Side-chain changes in a minibinder against a molybdopterin synthase sulfur carrier subunit

The starting design was a 74-residue minibinder that set three strands and a helix against the molybdopterin synthase sulfur carrier subunit of Dehalococcoidia bacterium SM23_28_2. All structures and binding effects here were inferred by computation, not observed.

Target: MVKIKVKFFAALHDATGRRELNLQAQEGLTAGELYRDLCARFPRLADYGGGLMHSVNAEYVSPDHPLRDGDEVAFIPPVSGGTHAH

Starting binder: EVEEELVFSPEEERLIKKRVRIFRARKKKNGKIFRLIVPLGGRVYMAEVEGDELTLIERVESGKILRRRMRLKQ

The binder's first two strands covered a largely hydrophobic patch formed by target Phe9, Met53, Ala58, Tyr60 and Ile76. Its third strand and the following loop made backbone hydrogen bonds with target Val79, while its helix rested near target Glu59.

1. Tryptophan in place of binder Leu36 came with histidine in place of Arg59. Leu36 had only grazed the target, whereas Arg59 had lain against target Gly51, Met53 and Pro78 and hydrogen-bonded to the Gly51 and Val79 backbones. The modelled interaction got weaker. No reliable pose emerged, possibly because histidine lacked arginine's reach.

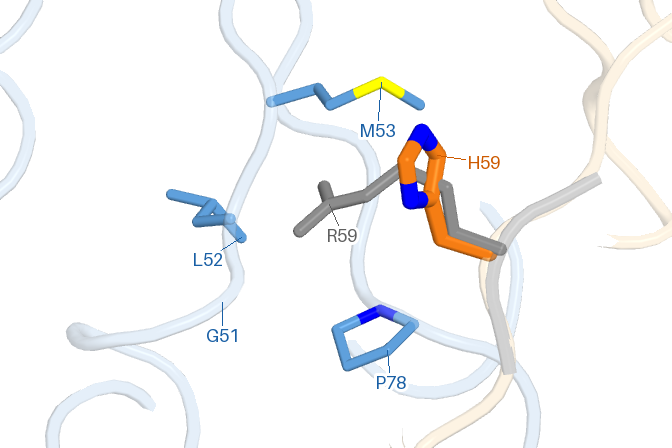
Histidine (orange) in place of binder Arg59 (gray), with target Gly51, Met53 and Pro78 in blue. Here and below, any dashes link polar atoms that lie close in one sampled model; some don't hold up in repeat predictions, and the text doesn't count them.

2. Methionine went in place of binder Lys27, which had brushed target Asn57, and glutamine in place of Arg59, the partner of target Gly51. The pair was predicted to be damaging. The binder's placement became uncertain; losing arginine was again a suspect, though never tested alone.

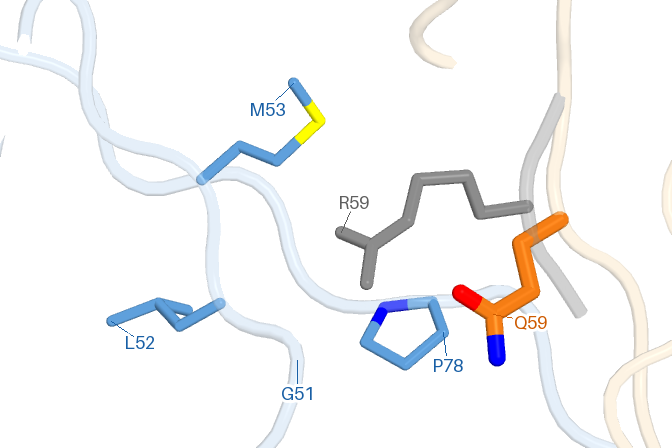
Glutamine in place of binder Arg59, overlaid on the earlier pose near target Gly51, Met53 and Pro78.

3. Arginine was tried in place of binder Glu61, a loop residue lying against target Pro78, Val79 and Ser80. It was predicted to be tolerated, but was not kept. Arginine touched target Tyr48 and Pro78, hydrogen-bonded to the Asp47 backbone and preserved the backbone bond with Val79, apparently an even trade.

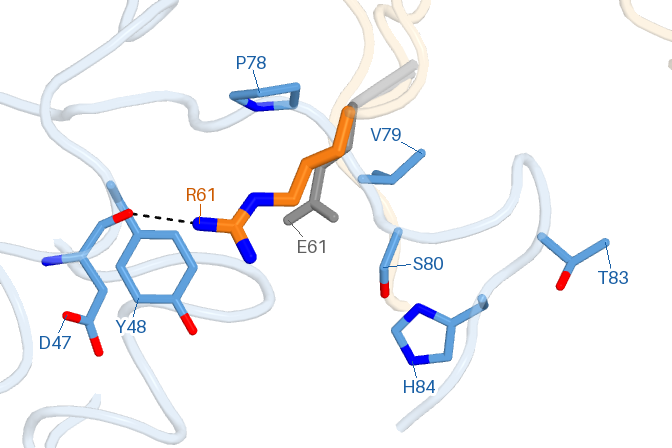
Arginine in place of binder Glu61, with target Asp47, Tyr48, Pro78 and Val79.

4. This variant had asparagine in place of binder Met46 and phenylalanine in place of Val60. Met46, on the second strand, had covered target Met53 and Tyr60; Val60 had skimmed target Pro78 and Val79. The modelled interaction weakened. There was no dependable pose, and short, polar asparagine may have suited those hydrophobic neighbours poorly.

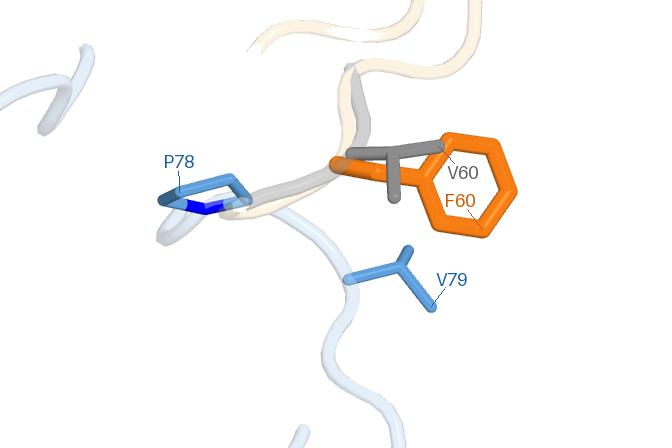
Phenylalanine in place of binder Val60, overlaid on the earlier pose beside target Pro78 and Val79.

5. Valine went in place of binder Glu61, which had met target Pro78, Val79 and Ser80. Predicted binding was essentially unchanged, so the starting design remained the current lead. Valine kept the same contacts, suggesting that the backbone bond mattered more here than side-chain charge.

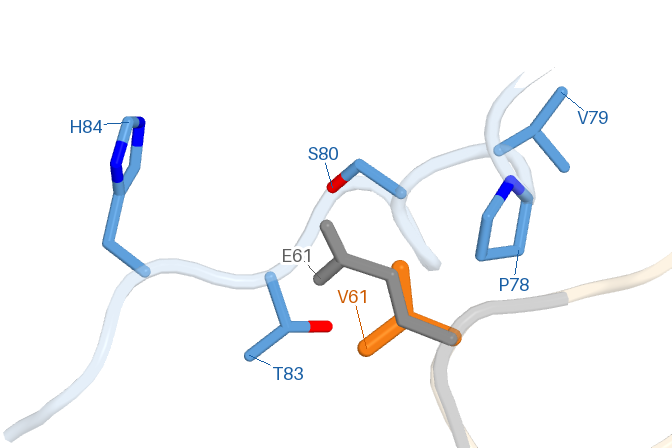
Valine in place of binder Glu61, with target Pro78, Val79 and Ser80.

6. Lysine in place of binder Arg35 accompanied proline in place of Val44. Arg35 had leaned on target Tyr60, and Val44 on target Phe9 and Ile76. Together they were predicted to be damaging. The binder found no clear position, perhaps partly because proline, lacking a backbone NH, tends to disrupt strands.

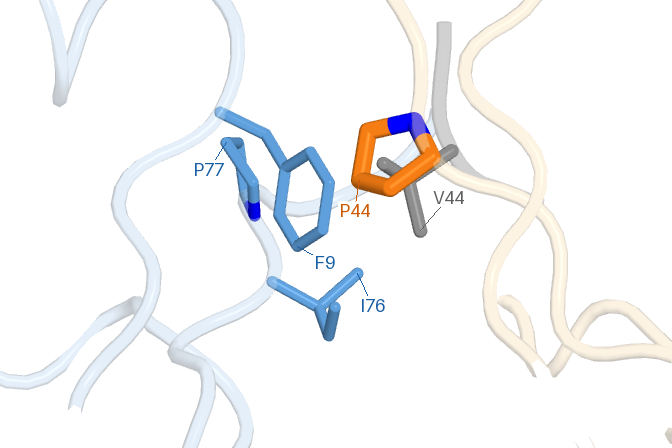
Proline in place of binder Val44, with target Phe9, Ile76 and Pro77.

7. Lysine in place of binder Arg35 was next paired with asparagine in place of Glu58. The old residues had touched target Tyr60 and Val79, respectively. The modelled interaction got weaker. With no trustworthy pose, the two effects could not be separated.

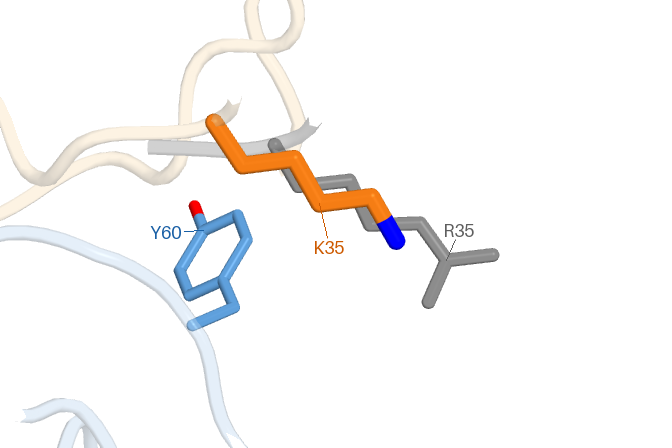
Lysine in place of binder Arg35, beside target Tyr60.

8. Serine alone went in place of binder Glu58, a third-strand residue resting on target Val79. This was predicted to be damaging. The pose was unresolved, but both serine and asparagine may have been too short to cover that valine.

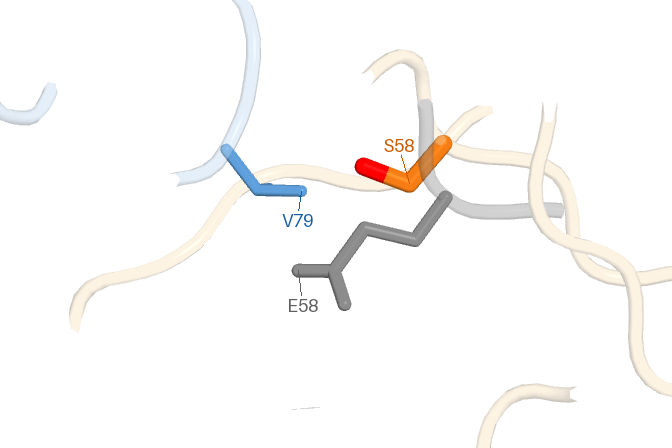
Serine in place of binder Glu58, beside target Val79.

9. On the binder's helix, glutamine stood in place of Phe23, which had pressed against target Ala58 and Glu59. A weaker modelled interaction followed. No convincing arrangement was found; a flexible polar chain was plausibly a poor substitute for a flat, nonpolar ring.

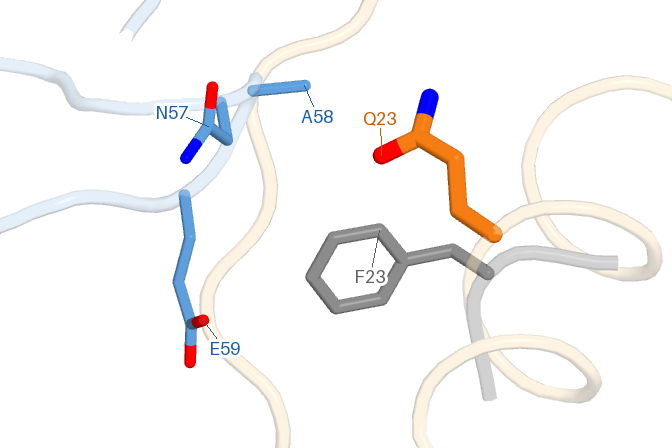
Glutamine in place of binder Phe23, with target Asn57, Ala58 and Glu59.

10. Tryptophan went in place of binder Arg35, the neighbour of target Tyr60, and glutamate in place of Arg43, which had scarcely reached target Val79. The combination was predicted to be damaging. Added bulk or lost positive charge could have been responsible, but the pose was too uncertain to tell.

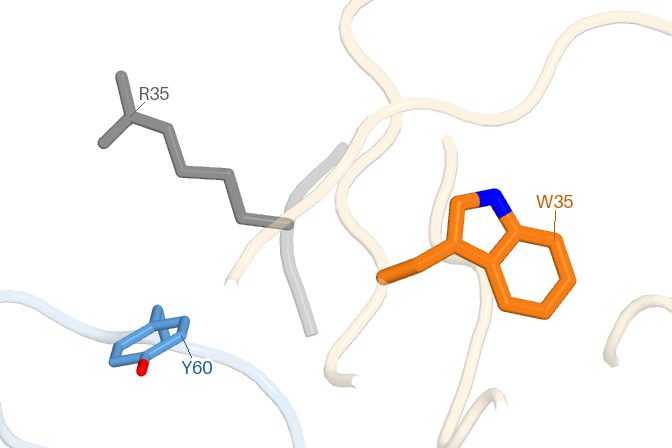
Tryptophan in place of binder Arg35, overlaid on the earlier pose beside target Tyr60.

11. Tyrosine in place of binder Phe23 added a hydroxyl to the ring that had touched target Ala58 and Glu59. The modelled interaction weakened. No firm pose resulted, but taken with glutamine, this suggested that the site disfavored polar groups.

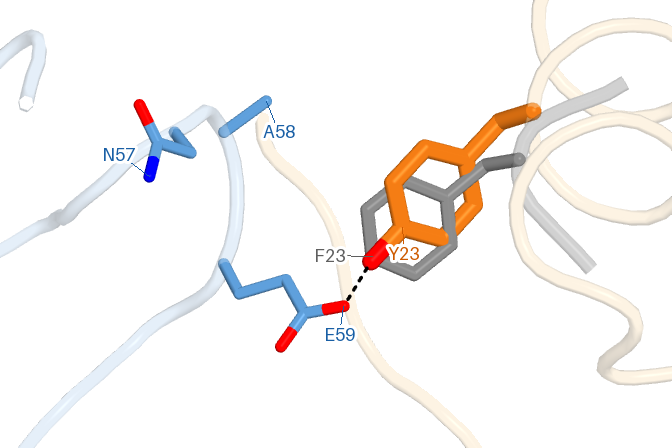
Tyrosine in place of binder Phe23, with target Asn57, Ala58 and Glu59.

12. Leucine went in place of binder Ile37, a first-strand residue that had contacted target Ser55, Ala58 and Ile76. The modelled interaction got much stronger, and this became the current lead. Leucine gave up target Ser55 but reached Phe9 and Tyr60, keeping its other contacts and the backbone bond with Ala58. Binder Leu36 also settled against that alanine. Moving the branch one carbon outward probably fitted the side chain better to the two aromatic rings.

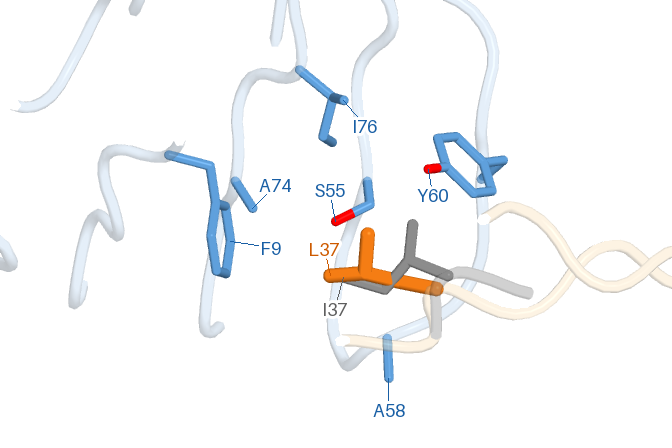
Leucine in place of binder Ile37, with target Phe9, Ser55, Ala58, Tyr60 and Ile76.

13. Valine in place of binder Glu3, a loop residue without steady target contact, came with isoleucine in place of Leu37, which had touched target Phe9, Ala58, Tyr60 and Ile76. The pair was predicted to be severely damaging. The pose lost definition, most likely through the return to isoleucine.

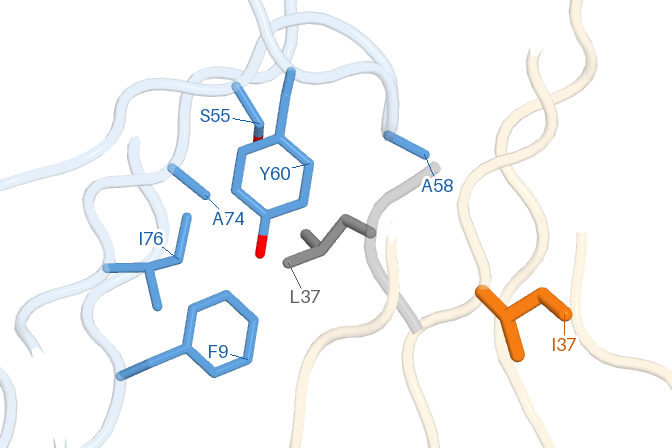
Isoleucine in place of binder Leu37, overlaid on the earlier pose near target Phe9, Tyr60 and Ile76.

14. Asparagine went in place of the binder's noncontacting Glu3, and tyrosine in place of its Val60, which in the current lead touched target Val79 and Gly82. This was predicted to be advantageous, and both changes were carried forward. Binder Tyr60 lay against target Val79 only, while binder Arg59 and Glu61 stopped packing against target Pro78 and Val79, respectively. The contacts did not explain the gain, and neither change was tested alone.

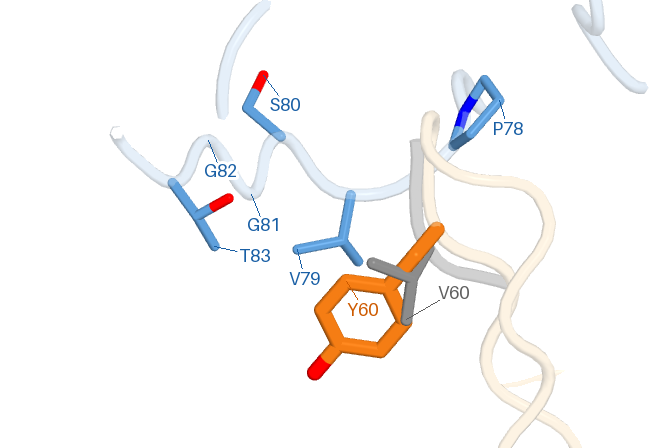
Tyrosine in place of binder Val60, with target Pro78 through Thr83.

15. Isoleucine in place of binder Leu37, amid target Phe9, Ala58, Tyr60 and Ile76, was now the sole change. The modelled interaction got much weaker. Isoleucine kept the other contacts but missed target Phe9, and binder Leu36 lost its packing against target Ala58. This supported the inference that reaching Phe9 mattered.

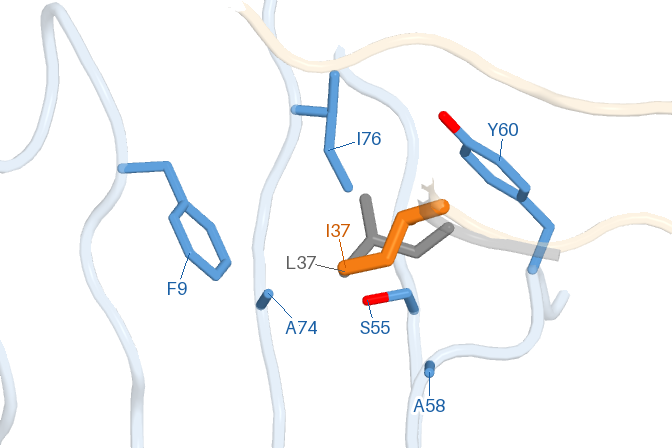
Isoleucine in place of binder Leu37, with target Phe9, Ala58, Tyr60 and Ile76.

16. Isoleucine in place of binder Leu36 joined tyrosine in place of Leu37. Both leucines had touched target Ala58, and Leu37 also target Phe9, Tyr60 and Ile76. The pair was predicted to be tolerated, and the current lead stood. Ile36 added target Glu59, while Tyr37 kept leucine's contacts and added target Ser55, Ala74 and a hydrogen bond to Glu72. Retaining Phe9 may explain the tolerance; the extra contacts brought no evident benefit.

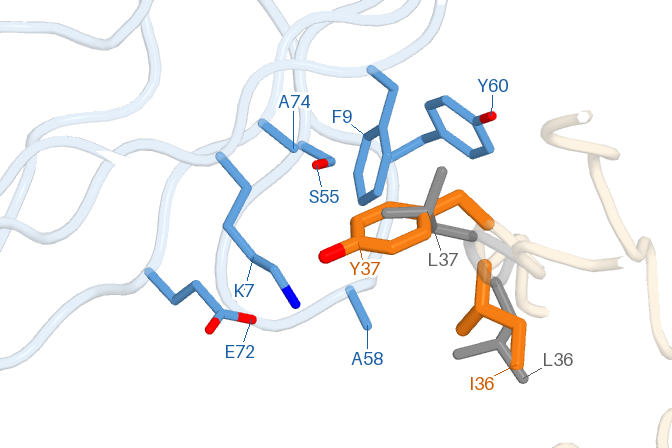
Tyrosine in place of binder Leu37 and isoleucine in place of Leu36, with target Phe9, Ala58, Tyr60 and Glu72.

17. Leucine went in place of binder Lys29, a loop residue salt-bridged to target Glu59, and methionine in place of binder Tyr60, which had rested on target Val79. The variant was predicted to be damaging. Methionine still touched Val79, but leucine made no lasting contact, so the lost salt bridge was a plausible cause.

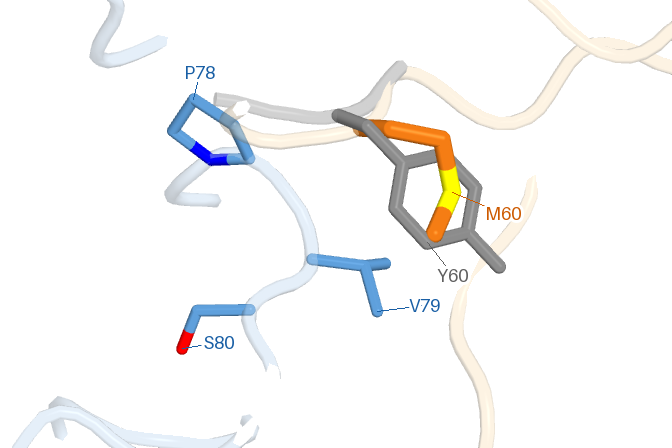
Methionine in place of binder Tyr60, with target Pro78, Val79 and Ser80.

The best design was variant 14, carrying Asn3, Leu37 and Tyr60. Its modelled interaction was much stronger than the starting design's, with moderate confidence in the interface.

Final binder: EVNEELVFSPEEERLIKKRVRIFRARKKKNGKIFRLLVPLGGRVYMAEVEGDELTLIERYESGKILRRRMRLKQ

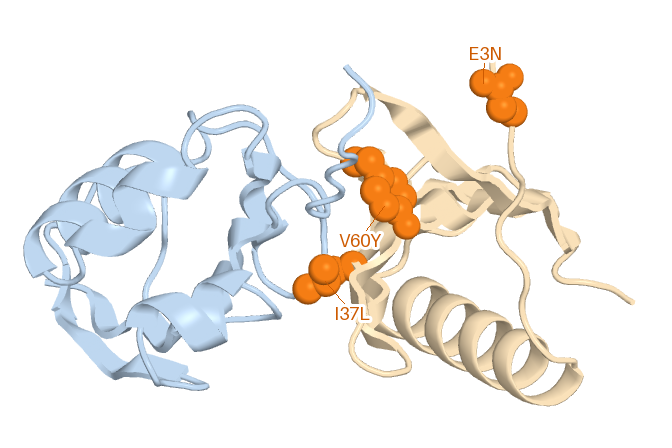
The final complex, with the target pale blue, the binder pale orange and side chains differing from the start as orange spheres.

Above all, the predictions favored a side chain at binder position 37 that reached target Phe9: leucine, or tyrosine alongside Ile36, rather than isoleucine. They also favored nonpolar Phe23 against target Ala58 and Glu59, and the longer Glu58 over serine beside target Val79. Binder position 61 accepted varied side chains while its backbone bond persisted.

Paired changes gave less certain support to the binder's hydrophobic Val44 and Met46 over the central patch, long Arg35 and Arg59 on the strands, aromatic Tyr60 together with Asn3, and positive Lys29 opposite target Glu59. The predictions argued against polar groups at position 23 and, more tentatively, against strand proline, shorter replacements for Arg59 or removing the salt bridge.